# Tuning an antibody Fv against the phosphocarrier protein HPr

Target, HPr from Halanaerobium: MRVLEIKLENKSGLHARPASQFVSECQSFEAKIEVEKEGQTVNGKSIMSLMTLGASYGDSIKVKAEGKDEEIAVKKLKNLIKTFK

Starting antibody Fv: VH: DVQLQESGPSLVKPSQTLSLTCSVTGDSITDDDWSWIRKFPGNRLEYMGFVTYYGKAYYNPSLKSRISITRDTSKNQYYLDLNSVTTEDTATYYCANNDFVYWGQGTLVTVSA VL: DIVLTQSPATLSVTPGNSVSLSCRASQSAEDLLHWYQQKSHESPRLLIKYASERLSGIPSRFSGSGSGTDFTLSINSVETEDFGMYFCQQLHRGTATFGGGTKLEIK

Modelled complex:
């Protein structure tokens, strides 16, 4: 299992376009992807679940990947999150 | 491939509980989130709610006091219970995964005295 | 919640012609909008996710565009198998609201 801890520094956090981009990227990995904020964990491959998290500008999140491609997943997701405007 | 199939009664009396089962094959229900959607006469679709891969359920607020979505991982099934039904709950009920790629065939449930 | 209004309610087209189906949101859905096809006696089929991302296996004659409040599903050179109902669904706010649908029928 690999864990990425990152602060959301984009205006929209994990809402709207950033959320759809994040979910689409997560769905490309075989690894199980979870996103945690303040003790609440959601499925990173489900847009409906991700929206219940309420992850906004300035929030810190943990992205957990477990599977054969877990290291690639964490690396690519970190890079994607950094591209959010 | 993942396949979903709804089962349950086709006729339910008003004030009773509508209970449906979704049987999932080709994937474990612990690997995805699972939803219920219904289609009323006149082609109106309504998202009812979902249950997460770890068993927590989220509901449409319009149904929140009447709806329960549960699962049994040993049977690879998840369930819809809708309490206190009226004729306005007559619809075709679908199960689907929560990214809406895989759908069951749908089952018509008529609520009639 | 966001209300989705689809227009027209019914669209008659001769096979081979192209059409556009409209979905308007009462407030911004950003790009969190899906398009479905439903033929008689079948379950809904997801065609386009996130306004413009065509699912694998969906013919290239289907395309989606738009963001915010105005969304369009385009079908270039309609084929006989394309007739049926088309629904949009927003996933931005509330409980994943659906539009009322557009019936695509043969002229």
């Amino acid at each position: 299992m690999r864990v990425l801890e990152i602060k959301l520094e984009n205006k929209s956090g994990l809402h709207a376009r950033p959320a759809s981009q994040f979910v689409s990227e997560c769905q490309s990995f075989e690894a199980k992807i979870e996103v945690e904020k303040e003790g609440q964990t959601v499925n990173g491959k489900s847009i409906m679940s991700l929206m219940t998290l309420g992850a906004s500008y300035g929030d810190s999140i943990k992205v957990k990947a477990e599977g054969k491609d877990e290291e690639i997943a964490v690396k690519k997701l970190k890079n994607l999150i950094k591209t959010f405007k | 491939d993942v396949q979903l199939q709804e089962s349950g009664p086709s006729l339910v009396k008003p004030s009773q509980t509508l209970s449906l089962t979704c049987s999932v094959t080709g994937d474990s229900i612990t690997d995805d989130d699972w939803s219920w959607i219904r289609k009323f006469p006149g082609n109106r679709l309504e998202y009812m709610g979902f249950v997460t891969y770890y068993g927590k359920a989220y509901y449409n607020p319009s149904l929140k006091s009447r709806i329960s979505i549960t699962r049994d991982t040993s049977k690879n099934q998840y369930y819809l219970d809708l309490n206190s039904v009226t004729t306005e709950d007559t619809a075709t009920y679908y199960c689907a995964n929560n990214d809406f790629v895989y759908w069951g065939q749908g089952t018509l449930v008529t609520v009639s005295a | 919640d966001i209300v989705l209004t689809q227009s027209p309610a019914t669209l008659s087209v001769t096979p081979g012609n192209s059409v556009s189906l409209s979905c308007r949101a009462s407030q911004s859905a950003e790009d969190l909008l899906h398009w479905y096809q439903q033929k008689s006696h079948e379950s809904p089929r997801l065609l386009i996710k996130y306004a413009s991302e065509r699912l694998s296996g969906i013919p290239s004659r289907f395309s989606g565009s738009g963001s915010g409040t105005d969304f369009t599903l385009s079908i270039n050179s309609v084929e006989t198998e394309d007739f049926g109902m088309y629904f949009c669904q927003q996933l931005h706010r509330g409980t994943a609201t659906f539009g009322g649908g557009t019936k695509l029928e043969i002229k």

The site on HPr had a helical face, where hydrophobic Ile47, Met48 and Met51 lay among polar residues such as Arg17, Ser20, Gln27 and Ser49. Loops contributed Ala16 and Ser46, and neighbouring strands carried Lys32, Glu34 and Gln40 through Asn43.

Antibody residues are marked VH or VL and are numbered sequentially along each chain, not by an antibody numbering scheme. All structures and outcomes here were computed rather than measured, and real binding may differ.

## CDR1 loops at HPr Arg17, Ser46 and Ser49

Following mutation of VL Asp31 to Lys, the complex was predicted to be less stable. In CDR-L1, the aspartate had formed a salt bridge with HPr Arg17. The mutant could not be placed reliably on the target, but repulsion between lysine and arginine was a plausible cause. The starting sequence remained the working design.

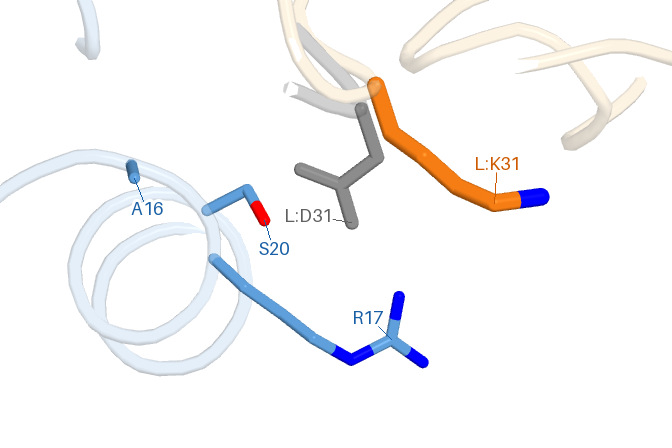
VL Asp31 to Lys, with the old side chain in gray, the new one in orange and HPr Ala16, Arg17 and Ser20 in blue. Dashes in these pictures mark polar contacts in a single prediction; only those that persist from model to model count as bonds in the text.

Modeling suggested that, upon mutation of VH Asp33 to Asn and VL Glu53 to Arg, the antibody lost much of its affinity. VH Asp33, in CDR-H1, had hydrogen-bonded to HPr Ser46 and Ser49 and rested against Asn43, whereas VL Glu53, in CDR-L2, had only grazed HPr Ser24. An amide generally accepts hydrogen bonds less strongly than a carboxylate, but with paired mutations and an uncertain structure, the cause stayed open. Neither was kept.

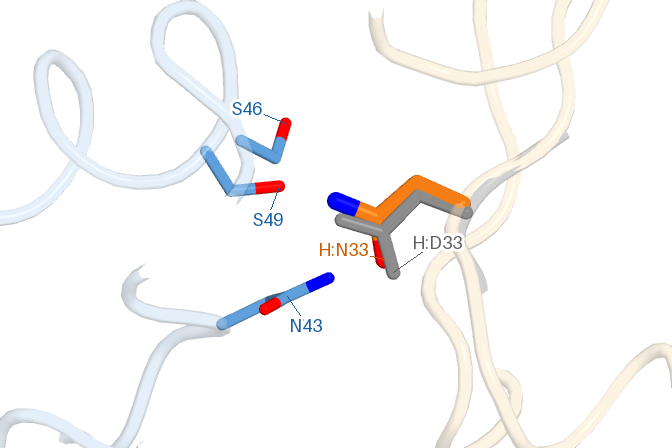
VH Asp33 to Asn, laid onto the earlier design's pose, with HPr Asn43, Ser46 and Ser49.

When VL Asp31 was changed to Asn, the complex was expected to form more readily. Asparagine gave up the salt bridge but stayed against HPr Arg17 and added a hydrogen bond to HPr Ser20. Nearby, VL Leu32 traded HPr Ile47 for Met51, while VH Asp33 lost contact with HPr Asn43. A neutral amide, able to both donate and accept hydrogen bonds, apparently suited this spot better than either charged residue. This mutant became the working design.

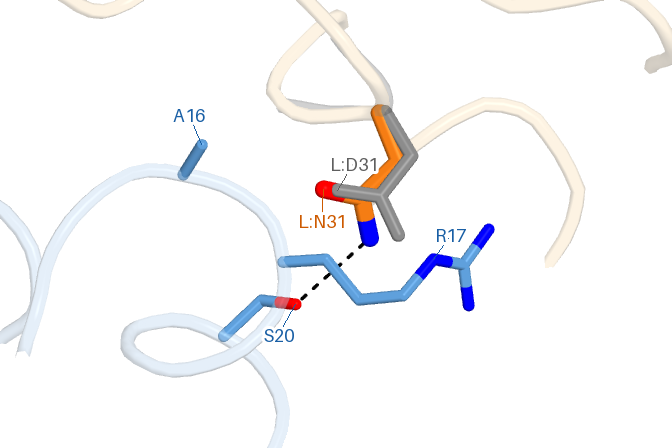
VL Asp31 to Asn, with HPr Ala16, Arg17 and Ser20.

Following mutation of VH Asp33 to Phe and VH Tyr58 to Ala, the modelled complex was far less stable. Phenylalanine could not replace the hydrogen bonds to HPr Ser46 and Ser49. Alanine removed a CDR-H2 side chain that had bonded to HPr Gln40 and leaned on Thr52. Either loss could have mattered, and no dependable binding mode emerged. The pair was discarded.

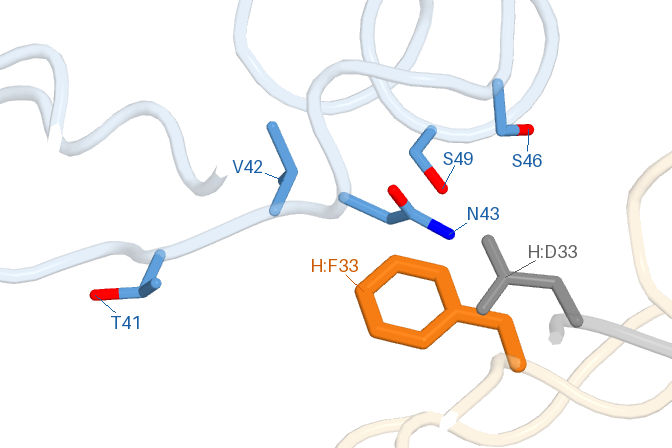
VH Asp33 to Phe, with HPr Asn43, Ser46 and Ser49.

Modeling suggested that changing VH Asp33 to Gln and VL Leu32 to Met cost a great deal of affinity. The aspartate had held the two HPr serines, and the CDR-L1 leucine had lain against HPr Ala16 and Met51. Longer, more flexible side chains may have fitted poorly, although the mutant's own contacts were uncertain. The working design stood.

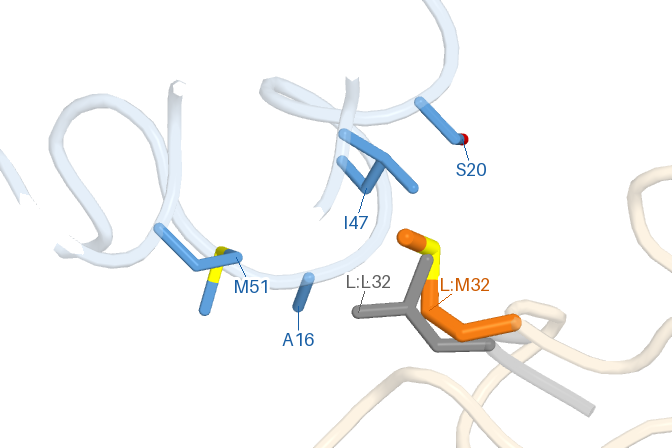
VL Leu32 to Met, with HPr Ala16, Ser20, Ile47 and Met51.

## Around HPr Ile47 and Met48

With VL Tyr50 changed to Leu and VL Arg93 to Leu, the complex was expected to form far less readily. The CDR-L2 tyrosine had covered HPr Ser20 and Ile47, while the CDR-L3 arginine had only brushed HPr Met51 and Gly54. Losing the broad ring seemed the likelier cause, but it was not tested alone and the mutant's placement was unreliable. Both mutations were dropped.

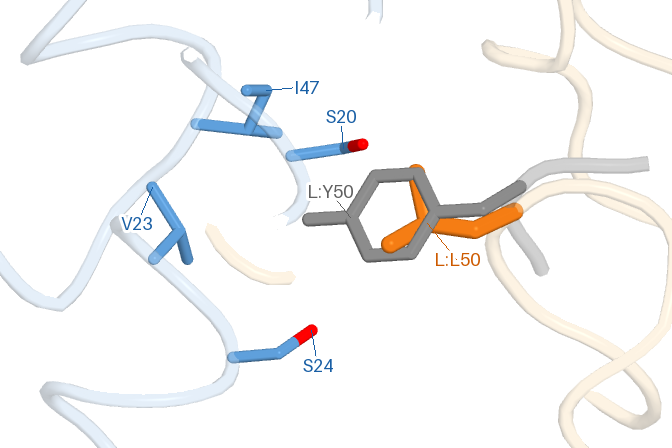
VL Tyr50 to Leu, with HPr Ser20, Val23, Ser24 and Ile47.

Following mutation of VH Phe100 to Met and VL Leu91 to Phe, the complex was predicted to be much less stable. Both original CDR3 residues had pressed against HPr Met48, and the leucine also met HPr Ile47. The replacements were still hydrophobic, suggesting that shape mattered at one or both positions, though no trustworthy structure showed how. Neither was retained.

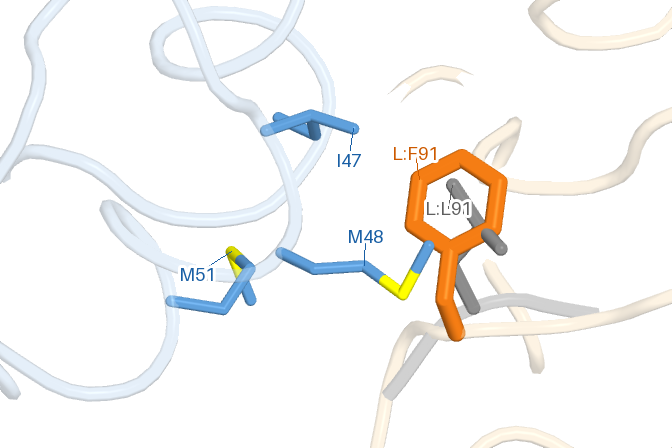
VL Leu91 to Phe, with HPr Ile47, Met48 and Met51.

Modeling suggested that, upon mutation of VH Asn98 to Leu, the antibody lost affinity sharply. This CDR-H3 asparagine had hydrogen-bonded to HPr Ser46 while touching Met48. Leucine contacted HPr Met48 and Ser49 but could not make that bond. VH Asp33 also lost its bond to HPr Ser46, and VH Phe50 lost contact with HPr Met48 and Ser49. Nonpolar contact apparently could not compensate for depriving a serine of its partners, and the mutation was rejected.

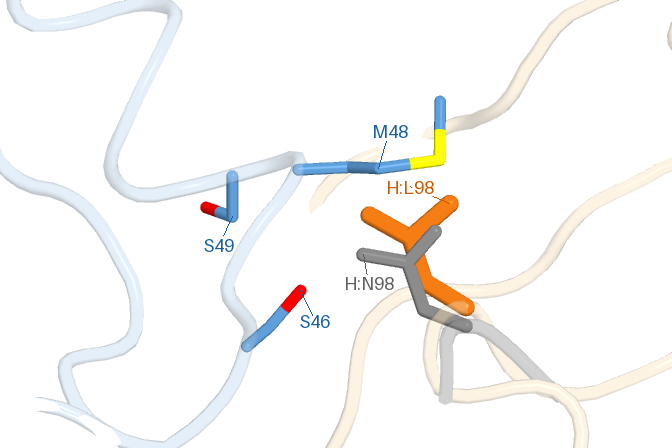
VH Asn98 to Leu, with HPr Ser46, Met48 and Ser49.

When VH Asp33 was changed to Thr and VL Leu32 to Val, the complex was expected to form much less readily. Its geometry could not be settled. Threonine may have failed to engage both HPr serines as aspartate had, or the shorter valine may have fallen short of HPr Ala16 and Met51. The working design was unchanged.

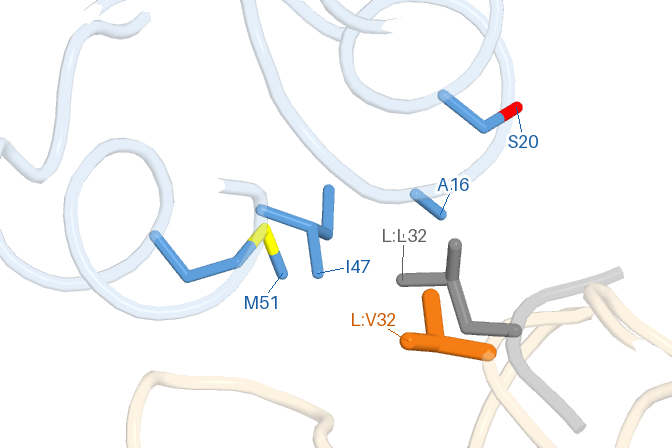
VL Leu32 to Val, with HPr Ala16, Ser20, Ile47 and Met51.

Following mutation of VH Asn98 to Leu and VL Glu30 to Asp, the computed complex was far less stable. HPr Ser46 again lost its bonds to VH residues 98 and 33. VH Phe50 also lost HPr Ser49, and VH Phe100 lost HPr Met48. In CDR-L1, aspartate touched HPr Ala16 as glutamate had. The leucine, already damaging alone, probably explained the result, and the pair was set aside.

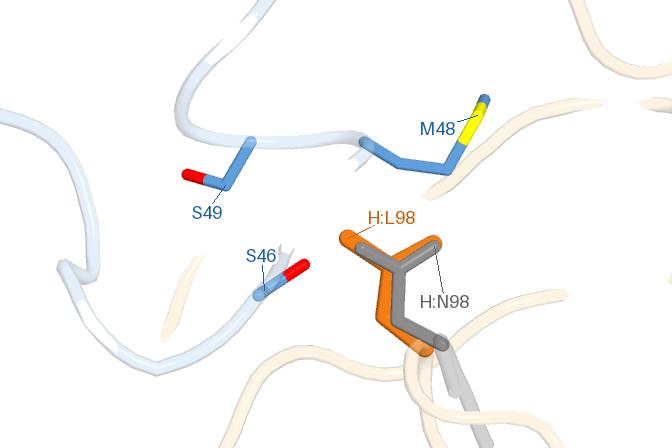
VH Asn98 to Leu in the double mutant, with HPr Ser46, Met48 and Ser49.

Modeling suggested a large loss of affinity upon mutation of VH Asp33 to Ala and VL Arg93 to Thr. Alanine had no side-chain group to bond with HPr Ser46 and Ser49, whereas the arginine had made only glancing contact with HPr Met51 and Gly54. The mutant found no convincing placement and was dropped. Every replacement of VH Asp33 had fared badly, which implicated the carboxylate, although each had come with a second mutation.

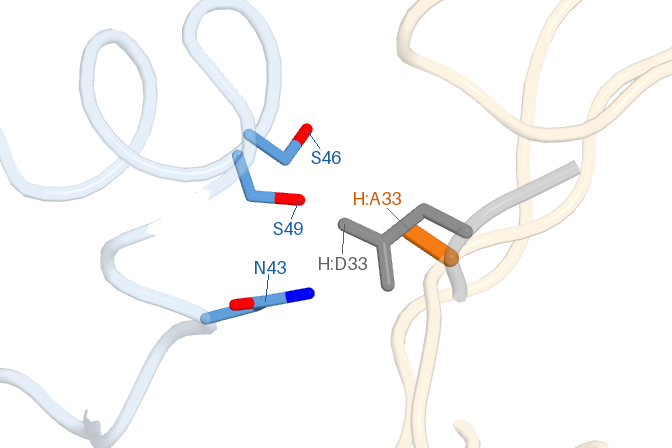
VH Asp33 to Ala, with HPr Asn43, Ser46 and Ser49.

With VL Leu91 changed to Pro, the complex was expected to form about as readily as before. Proline kept contact with HPr Ile47 but not Met48. VL Gly94 gained a backbone-to-backbone hydrogen bond with HPr Met48, and VL Leu32 regained HPr Ile47. In exchange, VH Tyr58 lost its bond to HPr Gln40 and VH Asn98 its contact with HPr Met48. Gains and losses seemed to cancel, and the working design kept leucine.

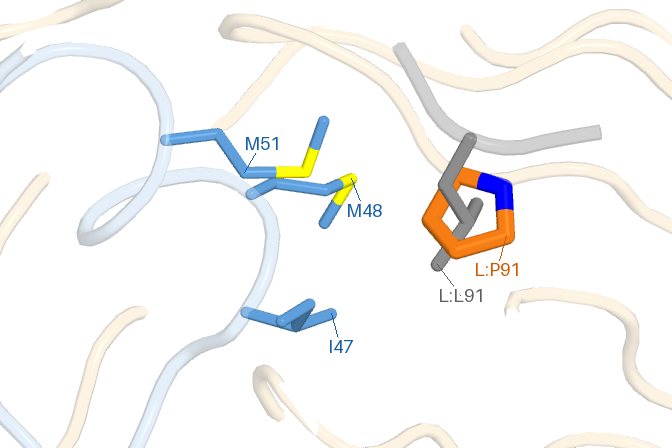
VL Leu91 to Pro, with HPr Ile47, Met48 and Met51.

## CDR-H2 and the HPr strands

Following mutation of VH Tyr54 to Arg, the complex was predicted to be more stable. Tyrosine had rested on HPr Thr41 and hydrogen-bonded to its backbone. Arginine still lay against that threonine but exchanged the hydrogen bond for a salt bridge with HPr Glu34. Its long stem probably preserved the packing while bringing a positive charge to the acid. The mutation joined the working design.

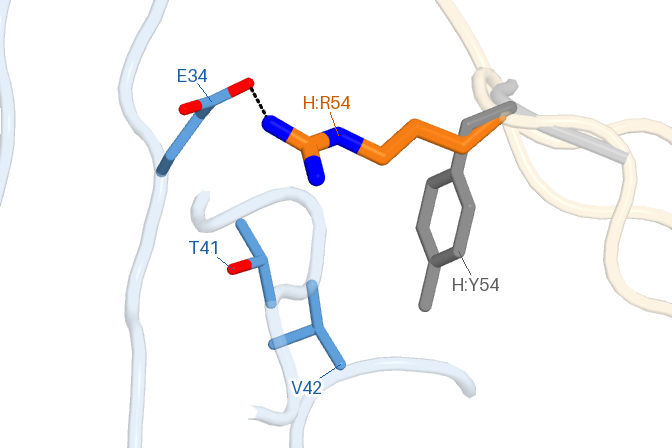
VH Tyr54 to Arg, with HPr Glu34, Thr41 and Val42.

Modeling suggested that, upon mutation of VH Tyr58 to Gln, the antibody lost affinity. Tyrosine had bonded to HPr Gln40 and lain against Thr52, while glutamine lost the bond and only skimmed the threonine. The rigid ring and its hydroxyl seemed better able to span both residues, and tyrosine stayed.

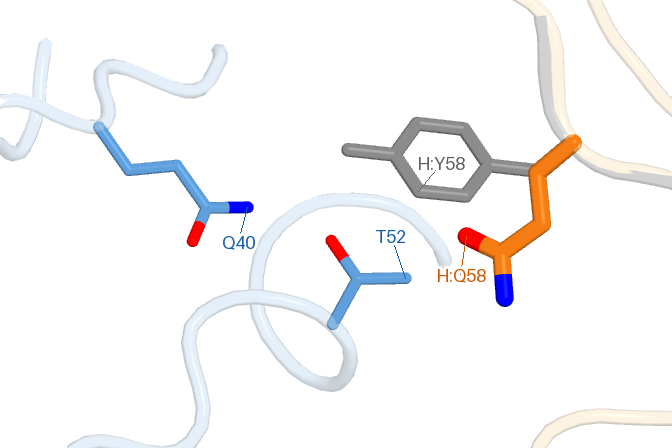
VH Tyr58 to Gln, with HPr Gln40 and Thr52.

## The HPr helices and adjoining loops

When VL Glu30 was changed to Asp and VL Lys49 to Arg, the complex was expected to form more readily. Aspartate maintained the contact with HPr Ala16. The framework lysine, bonded to HPr Gln27 at the start, scarcely reached it in the working design, and arginine restored that hydrogen bond. VL Leu91 also gained contact with HPr Met51. Arginine's reach offered a plausible explanation, but neither mutation was tested alone. Both were carried forward.

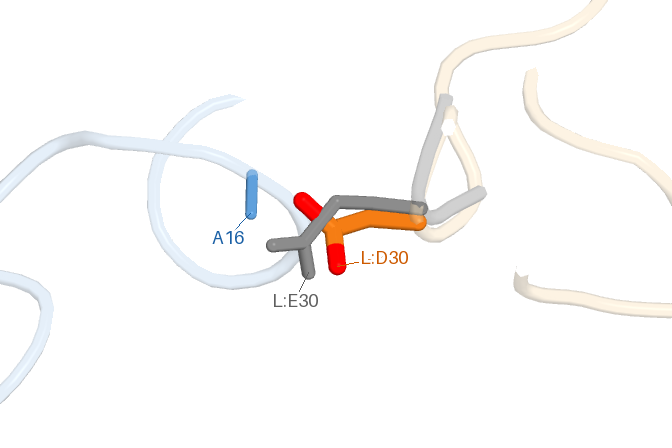
VL Glu30 to Asp, with HPr Ala16.

Following mutation of VH Asn98 to Leu in this updated design, the modelled complex was far less stable. Leucine replaced the hydrogen bond to HPr Ser46 with contact to Met48. VL Leu32 and VL Ala96 gained HPr Ile47 and Met48, respectively, but VL Leu91 lost HPr Ile47 and Met51, and VL Asn31 lost a bond to the HPr Arg17 backbone. The missing bond from VH Asn98 to HPr Ser46 was common to every mutant with this leucine, making it the likeliest cause. Asparagine was retained.

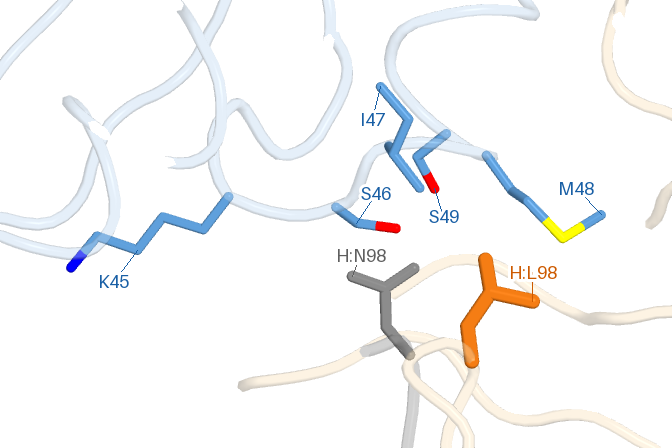
VH Asn98 to Leu, with HPr Lys45 through Ser49.

## The interface as a whole

The best design combined VH Tyr54 to Arg with VL Glu30 to Asp, VL Asp31 to Asn and VL Lys49 to Arg. It was predicted to bind far better than the starting antibody, and its interface was modelled with confidence.

Final design: VH: DVQLQESGPSLVKPSQTLSLTCSVTGDSITDDDWSWIRKFPGNRLEYMGFVTYRGKAYYNPSLKSRISITRDTSKNQYYLDLNSVTTEDTATYYCANNDFVYWGQGTLVTVSA VL: DIVLTQSPATLSVTPGNSVSLSCRASQSADNLLHWYQQKSHESPRLLIRYASERLSGIPSRFSGSGSGTDFTLSINSVETEDFGMYFCQQLHRGTATFGGGTKLEIK

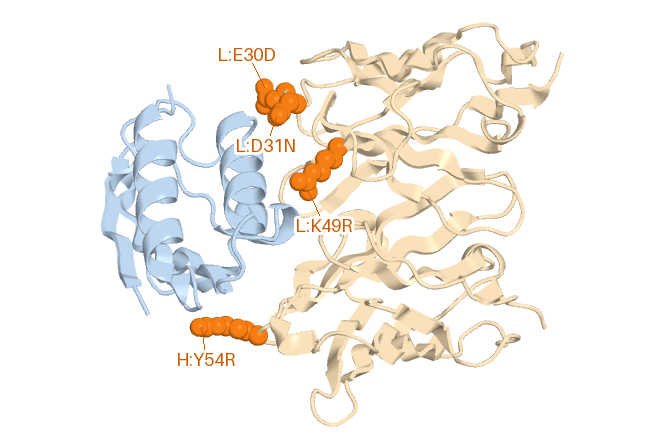
The final complex, with HPr in pale blue, the antibody in pale orange and the side chains that differ from the start as orange spheres.

The predictions favored a hydrophobic core bordered by well-matched polar groups. VH Tyr47, Phe50 and Phe100 surrounded HPr Met48 together with VL Leu91, while VL Tyr50 and Leu32 extended the cover to HPr Ile47 and Met51. Beside this core, short polar side chains were preferred, with VH Asp33 bonding to HPr Ser46 and Ser49, and VH Asn98 to HPr Ser46.

Farther out, the predictions favored a neutral amide at VL 31 for HPr Arg17 and Ser20, arginine at VH 54 to join VH Tyr53 at HPr Glu34, and tyrosine at VH 58 for HPr Gln40 and Thr52. Arginine at VL 49, facing HPr Gln27, was favored in combination with VL Asp30.

They argued against lysine at VL 31, leucine at VH 98 and glutamine at VH 58. Paired mutations also warned, less directly, against replacing VH Asp33 or reshaping the hydrophobic core, although proline was tolerated at VL 91.